Scientist: How does a nanobody hold a helical surface where acidic, basic and polar side chains sit among methionines and leucines? The target is a sequence from the pentatricopeptide repeat-containing protein At5g27270-like isoform X1 of Actinidia eriantha.

Target: MLQAGKLRDAANIYECMLSSGVLPSFQTYSIVISVYGQGRNLNKAVEIFNMARSTGVSLDEKAYSNLICCYGKDGKGHEASHMFGKMQEEGMKPGKVSYNIMLNVYATAGLYGEATELFLSHGER

Starting nanobody: QVQLQESGGGLVQAGGSLRLSCAASGSVSSDSFMGWYRQAPGKQREFVAISHLTTPLYAGSVKGRFTISRDNAKNTVYLQMNSLEPEDTAVYYCNVIQGIYDYWGQGTQVTVSA

The predicted pose of the binder on its target:
Amino acid sequence: MLQAGKLRDAANIYECMLSSGVLPSFQTYSIVISVYGQGRNLNKAVEIFNMARSTGVSLDEKAYSNLICCYGKDGKGHEASHMFGKMQEEGMKPGKVSYNIMLNVYATAGLYGEATELFLSHGER
Amino acid sequence: QVQLQESGGGLVQAGGSLRLSCAASGSVSSDSFMGWYRQAPGKQREFVAISHLTTPLYAGSVKGRFTISRDNAKNTVYLQMNSLEPEDTAVYYCNVIQGIYDYWGQGTQVTVSA
């Protein structure tokens, strides 16, 4: 759980890097995405995620899972599904945690057909 | 839903300049990410420049030589390339990221001869 001061510091550092024309590192992007995701600012977390992707930074499964979880909490199950698919297109093999997050997203959104499909495909593994 | 068309590539001598354009068809919001990538033969595609709101960012290898600009009214992004070097030879791709979706152009060839 991040303290309010750490959230402000991470966001300030990121904005300072951008205003100075400095390309943030993978680590900086990951921290800031997590900070805004945990703070329930989905719009900003997605903006940071898109900045990372647009500057050629490859993000990891944790970054994708954070956004998937945030979309699920906002009732945006189809967007979460798209992110889950994009994670796989990038060559990541979702772990048990990522699958369980996505199953919960579908179930909470009432997307039971999609949940069943996911369960059967994961259960085959 | 968004289609991108690059133009302005060509052959130029070292030290010369080119201006690339990328026109987007379809709905592109003013807060989308519009940018440029390039891929030289046998190499991976690499980031060149990105425009998002008021924050242009550049790869270190092009900083100070290339300038990205954007005309939201025309859904068009530009790349002014100055002081071109043979190492800038590549296919240049336009990219748009909007929400959770990204779109790519077909690319335009830039060739810089010594």

Colleague: We can take it one replacement at a time, comparing each variant with the reference, the best design up to that point. None of these binders has been made or tested, so structures and binding effects alike are predictions. Numbering runs sequentially along each chain and follows no antibody scheme.

Scientist: In the binder's CDR3, Ile100 lies against the target's Tyr71, Glu79, His82 and Met83, with a backbone hydrogen bond to His82. Should Ile100→Ala be avoided?

Colleague: No, it boosts predicted binding and becomes the reference. Alanine keeps most of those contacts and adds a backbone hydrogen bond to Tyr71. Binder Tyr37 and Gly99 gain hydrogen bonds to target Gly56 and Arg53, respectively. The smaller side chain probably lets the loop settle closer.

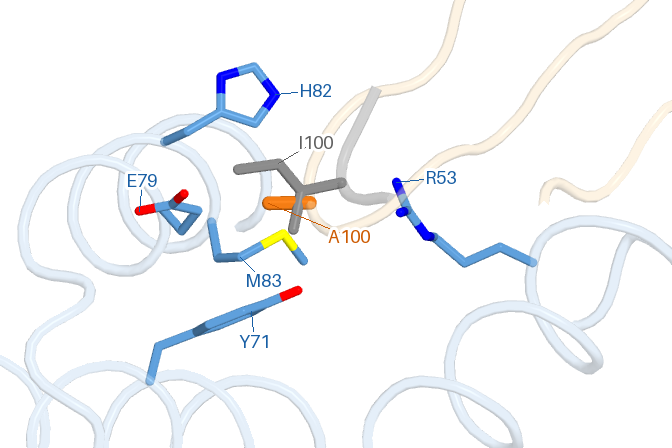
Ile100→Ala, with the old side chain gray, the new one orange, and target Arg53, Tyr71, Glu79, His82 and Met83 blue. These views use one predicted model apiece and draw its polar contacts as dashes; the description keeps to bonds found in a majority of the models.

Scientist: Pro56 in CDR2 has no lasting contact with the target. Is binding lower or higher after Pro56→Leu?

Colleague: Higher, by prediction, so the reference now carries Leu56 along with Ala100. Leucine makes no steady contact either, which leaves the gain unexplained. Removing proline's backbone constraint may help the loop adjust.

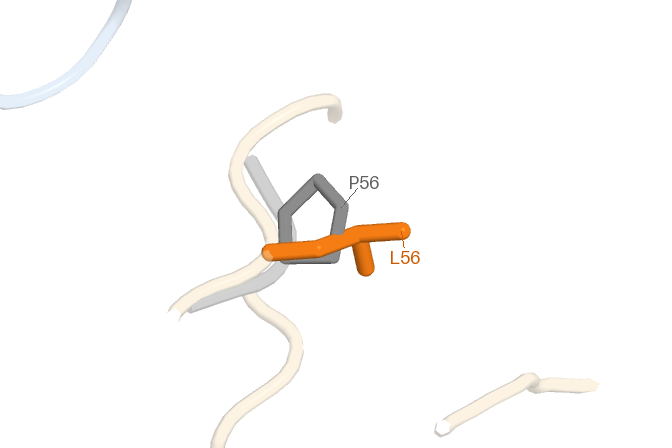
Pro56→Leu, with no target residue near enough to draw.

Scientist: Phe33 in CDR1 rests on target Glu47, Asn50, Met51 and Ser54. Is the Phe33→Leu variant an improvement over the reference?

Colleague: No, it's a predicted step backward. Leucine reaches only Asn50 and Met51. Binder Ile97 also loses target Arg53 and Ser54, and binder Tyr37 loses its bond to target Gly56. The broad ring seems to help seat its neighbors.

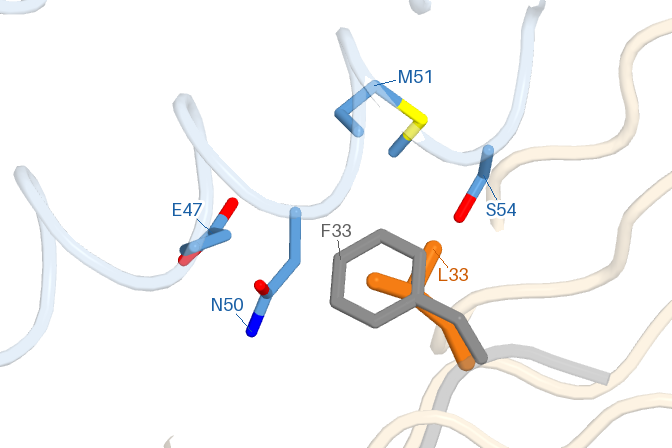
Phe33→Leu beside target Glu47, Asn50, Met51 and Ser54.

Scientist: The backbone of Gly99 in CDR3 hydrogen-bonds to target Asn50. If the Gly99→Pro variant were made, would it lose grip?

Colleague: Yes, its grip is expected to loosen. Proline keeps that bond and adds both packing and a backbone bond to target Tyr71, so the contacts don't explain the loss. Perhaps the loop needs a conformation that glycine adopts more easily.

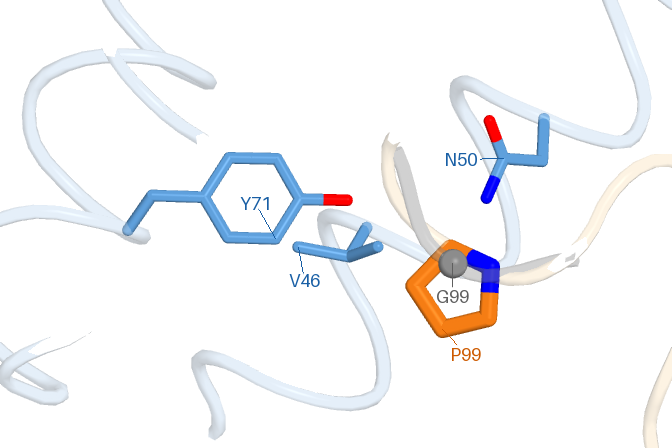
Gly99→Pro near target Val46, Asn50 and Tyr71.

Scientist: Tyr58 in CDR2 only grazes target Leu23. Should Tyr58→Phe be avoided?

Colleague: Not necessarily; it's predicted to be neutral, and the reference keeps tyrosine. Phenylalanine brushes Leu23 just as lightly, suggesting that the hydroxyl contributes little.

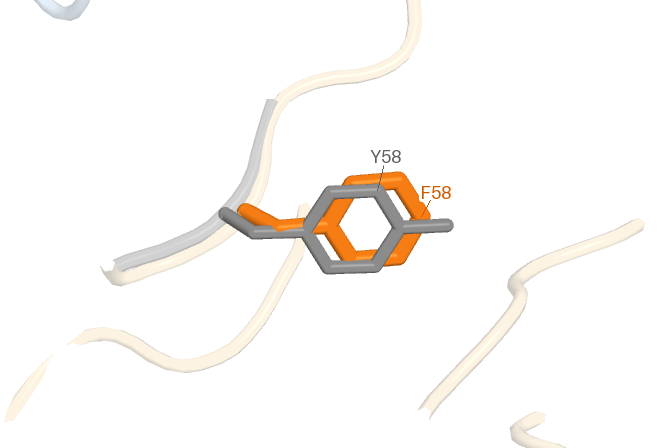
Tyr58→Phe, with no target residue close enough to show.

Scientist: Its neighbor Ala59 also just skims target Leu23. Is binding lower or higher after Ala59→Pro?

Colleague: Neither; computed binding is essentially the same, and alanine stays. Proline still skims Leu23. Binder Leu57 gains target Met51, while binder Phe33 loses target Ser54 and binder Tyr37 loses its bonds to target Arg53 and Gly56. These shifts may offset one another.

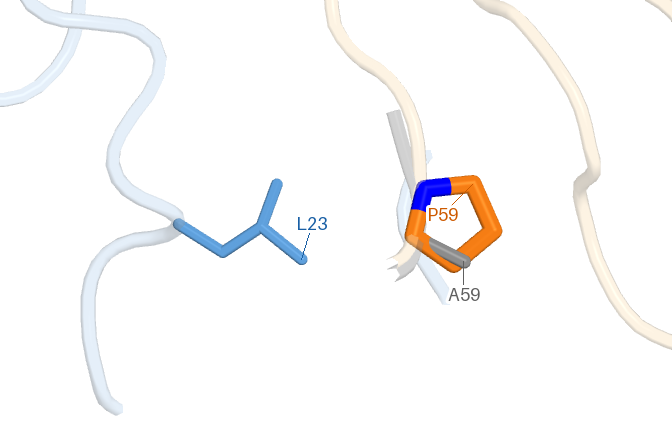
Ala59→Pro next to target Leu23.

Scientist: Binder Ala100 sits against target Tyr71, Glu79 and Met83, with backbone bonds to Tyr71 and His82. Is Ala100→Gly an improvement over the reference?

Colleague: No, it's a large step backward in predicted binding. Glycine makes only glancing contact with target Asn50, Arg53, His82 and Lys86. Binder Gly99 loses its bond to Asn50, and binder Tyr101 loses Glu79. Alanine's methyl probably both fills a small space and steadies the loop.

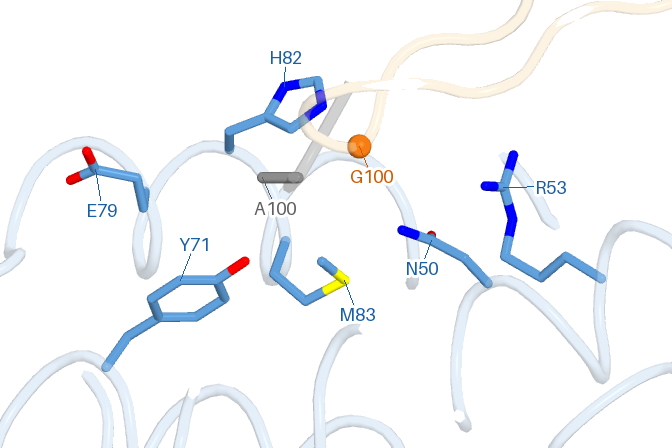
Ala100→Gly among target Asn50, Arg53, Tyr71, Glu79, His82 and Met83.

Scientist: Back to binder Phe33, which covers target Glu47, Asn50, Met51 and Ser54. Would a Phe33→Ser variant lose grip?

Colleague: Yes, its modelled grip loosens sharply. Serine retains just a faint touch on Ser54. Taken with leucine, this suggests that the cost grows as the side chain covers less of the helix.

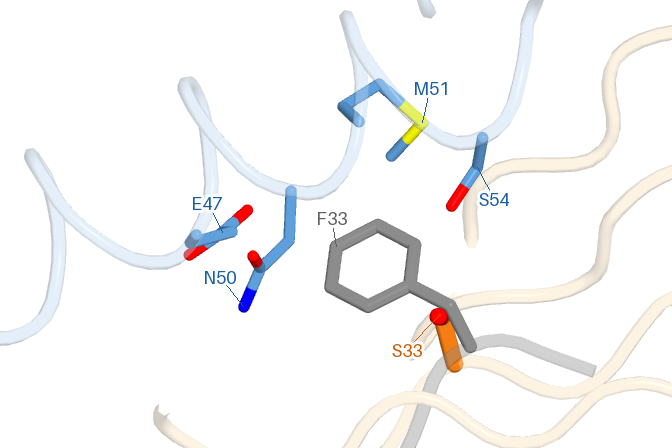
Phe33→Ser facing target Glu47, Asn50, Met51 and Ser54.

Scientist: Tyr101 in CDR3 leans on target Glu79 and His82. Should Tyr101→Arg be avoided?

Colleague: Yes, predicted binding drops. Arginine touches His82 and hydrogen-bonds to it, but loses Glu79 despite their opposite charges. The new bond apparently cannot make up for the ring's packing.

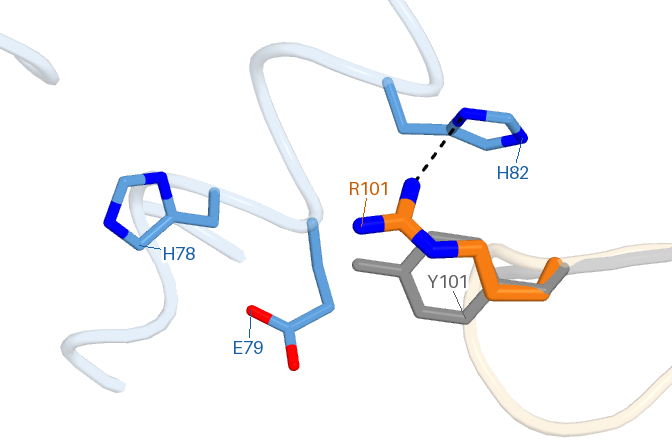
Tyr101→Arg beside target His78, Glu79 and His82.

Scientist: Is binding lower or higher after Tyr101→Leu, which puts an aliphatic side chain where that ring meets target Glu79 and His82?

Colleague: Lower, in the prediction. Leucine keeps only His82. Both replacements give up Glu79, so tyrosine's flat ring may be what spans the two residues.

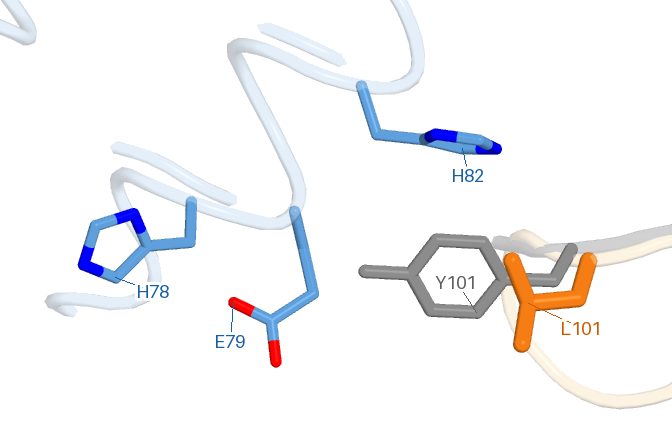
Tyr101→Leu near target His78, Glu79 and His82.

Scientist: Ile97 in CDR3 contacts target Asn50, Arg53 and Ser54. Does the Ile97→Phe variant improve on the reference?

Colleague: No, it's predicted to be on par, and isoleucine stays. Phenylalanine meets the same residues, although binder Asp102 loses its salt bridge to Arg53. There seems to be room for a ring, with no net benefit.

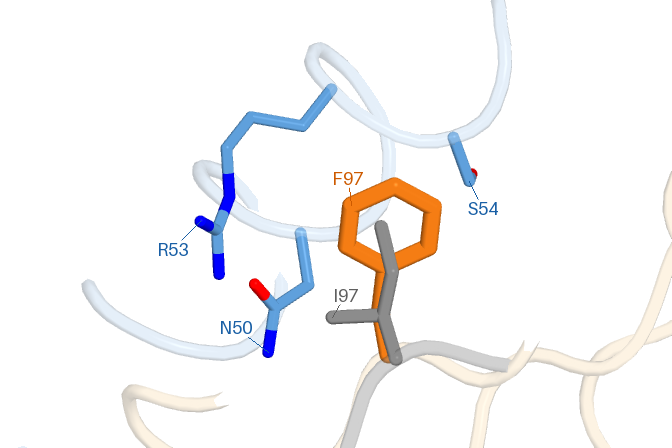
Ile97→Phe against target Asn50, Arg53 and Ser54.

Scientist: If Ile97→Pro were made at that same contact with target Asn50, Arg53 and Ser54, would the binder lose grip?

Colleague: Yes, its grip is expected to loosen greatly. Proline touches only Asn50. Binder Ala100 trades packing on target Tyr71 for His82, and binder Phe33 and Tyr101 lose target Ser54 and Glu79, respectively. Proline's rigid backbone, which lacks an amide hydrogen, may distort the base of CDR3.

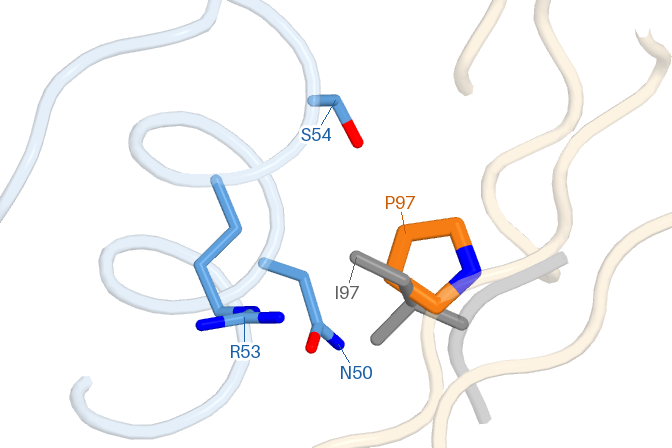
Ile97→Pro beside target Asn50, Arg53 and Ser54.

Scientist: Binder Gly99 holds target Asn50 through its backbone. Should Gly99→Leu be avoided?

Colleague: Yes, computed binding drops. Leucine preserves the bond and adds no contact. Since proline also keeps the bond yet fares worse, glycine's backbone freedom or small size is the likelier advantage.

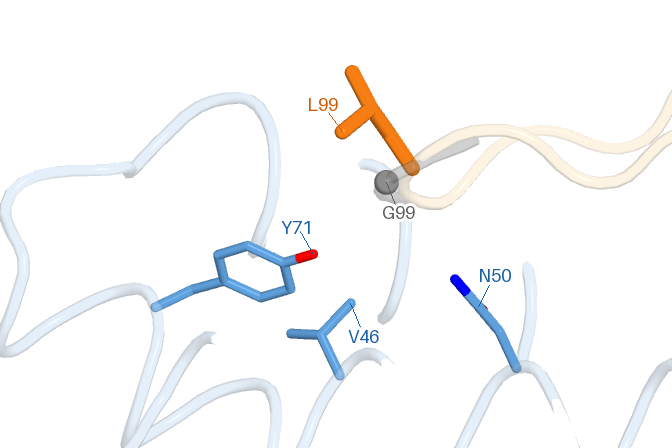
Gly99→Leu near target Val46, Asn50 and Tyr71.

Scientist: His52 in CDR2 lies against target Glu47 and Met51. Is binding lower or higher after His52→Tyr?

Colleague: Neither; the prediction is essentially the same, so histidine remains. Tyrosine keeps both contacts and adds a hydrogen bond to Glu47. That bond may do little more than replace one with water.

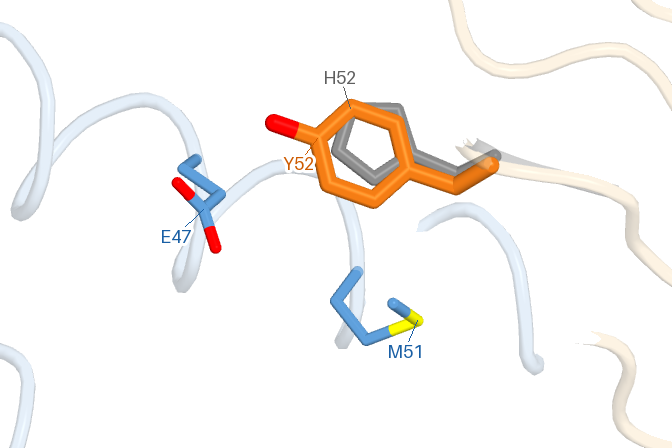
His52→Tyr against target Glu47 and Met51.

Scientist: Asp102 in CDR3 forms salt bridges with target Arg53 and Lys86. Is Asp102→Glu an improvement over the reference?

Colleague: No, modelled binding is on par, and aspartate stays. Glutamate bridges only to Lys86, and the binder's framework Phe47 loses target Ser54. Keeping the negative charge appears to matter more than keeping the exact geometry.

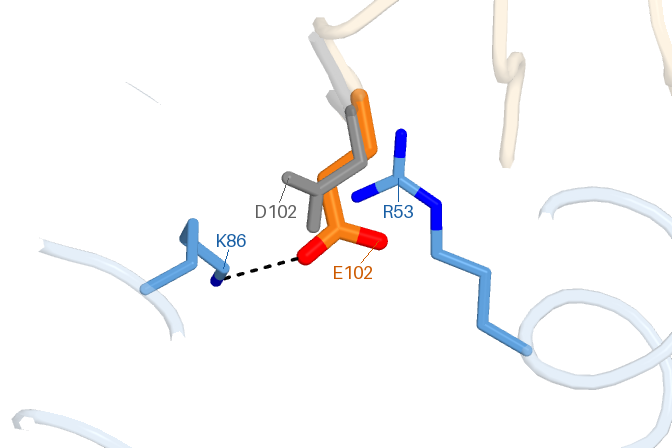
Asp102→Glu with target Arg53 and Lys86.

Scientist: Asp102→Gln puts a neutral amide in place of the acid that pairs with target Arg53 and Lys86. Would that variant lose grip?

Colleague: Yes, its predicted grip is far looser. The binder can no longer be placed reliably on the target, so there are no new contacts to describe. Because similarly sized glutamate is tolerated, the missing charge is the likely cause.

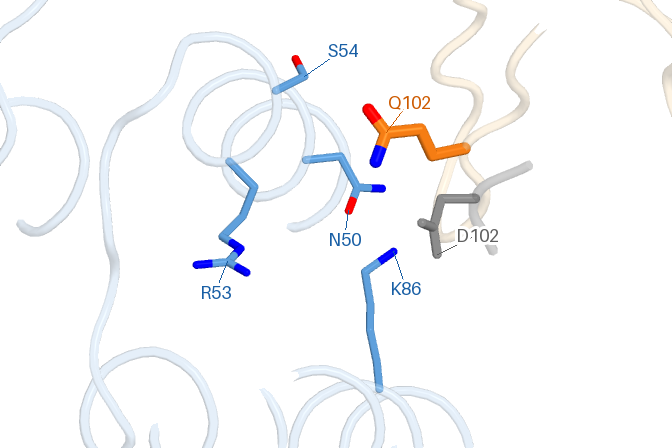
Asp102→Gln with target Asn50, Arg53, Ser54 and Lys86.

Scientist: Ile97→Val shortens the binder side chain that meets target Asn50, Arg53 and Ser54. Should it be avoided?

Colleague: Not necessarily; it's neutral in the prediction, and the reference is unchanged. Valine touches only Asn50, and binder Asp102 loses its bridge to Arg53. Proline has the same reduced contact here but fares far worse, which points to its backbone as the problem.

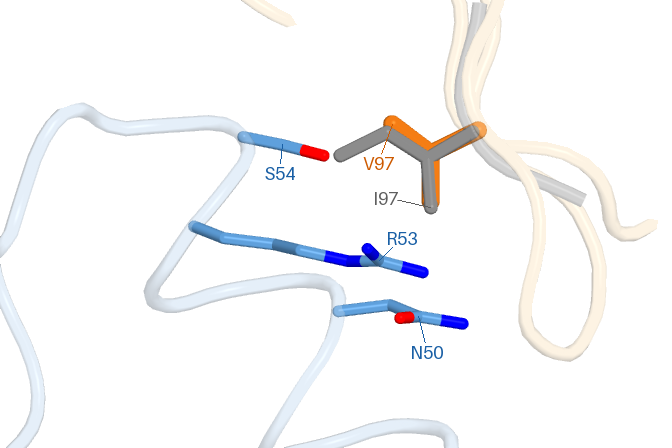
Ile97→Val near target Asn50, Arg53 and Ser54.

Scientist: Returning to binder His52, whose ring rests on target Glu47 and Met51, is binding lower or higher after His52→Asp?

Colleague: Much lower, as computed. The packing is gone, and aspartate puts a negative charge close to Glu47. Repulsion probably compounds the loss of the ring.

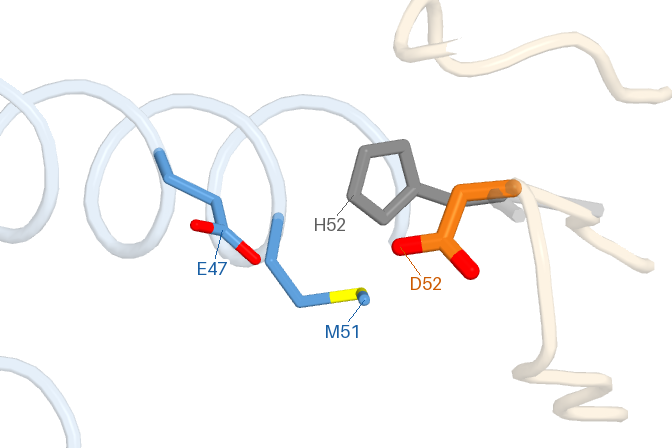
His52→Asp facing target Glu47 and Met51.

Scientist: Asp102→Ala leaves a methyl where the binder bridges to target Arg53 and Lys86. Does that improve on the reference?

Colleague: No, it's a major predicted step backward. As with glutamine, no trustworthy bound arrangement emerges. Neutral residues of quite different sizes give the same result, which strengthens the case for charge.

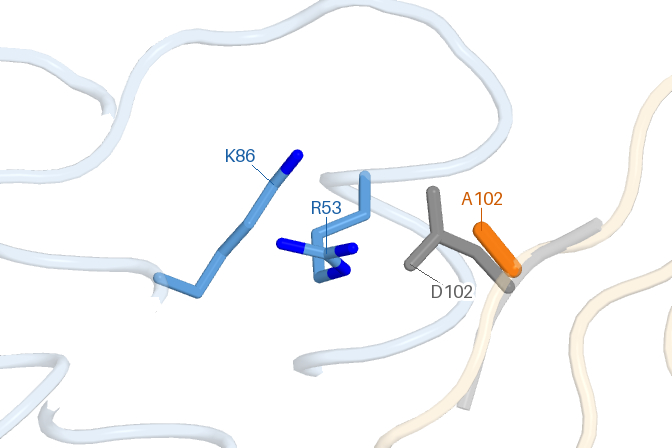
Asp102→Ala with target Arg53 and Lys86.

Scientist: Which design comes out best overall?

Colleague: The one carrying Ile100→Ala and Pro56→Leu. It is predicted to bind far better than the starting nanobody, with moderate confidence in its modelled interface.

Final sequence: QVQLQESGGGLVQAGGSLRLSCAASGSVSSDSFMGWYRQAPGKQREFVAISHLTTLLYAGSVKGRFTISRDNAKNTVYLQMNSLEPEDTAVYYCNVIQGAYDYWGQGTQVTVSA

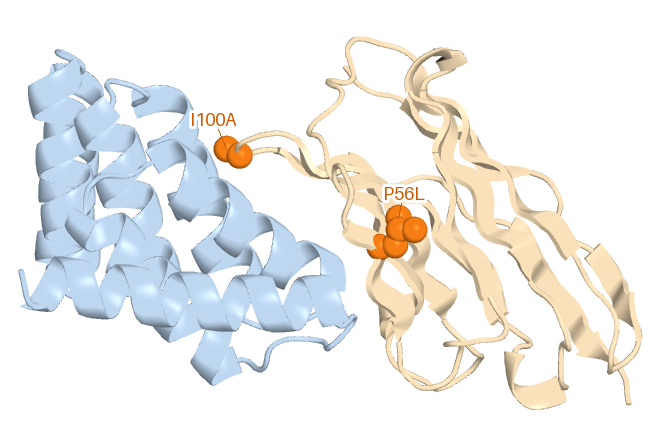
The whole final complex, with the target pale blue, the binder pale orange, and the binder's Leu56 and Ala100 side chains as orange spheres.

Scientist: What does this target want from a binder, then?

Colleague: In CDR3, the predictions favor an acid at 102, either aspartate or glutamate, facing the target's Arg53 and Lys86. They favor glycine at 99 and alanine at 100, whose backbones bond to target Asn50, Tyr71 and His82, followed by tyrosine at 101 across target Glu79 and His82. Position 97 accepts isoleucine, valine or phenylalanine.

Over the target's Glu47 and Met51, they favor rings: phenylalanine at binder position 33, and histidine or tyrosine at 52. Leucine is preferred to proline at 56, perhaps through loop shape. The framework's Tyr37 and Phe47 also contact the target around Ser54, though no variant probes them.

The largest predicted losses come from neutralizing binder position 102, putting aspartate at 52 near target Glu47, shrinking 33 to serine, stripping 100 to glycine, or placing proline at 97. Those are the replacements to avoid first.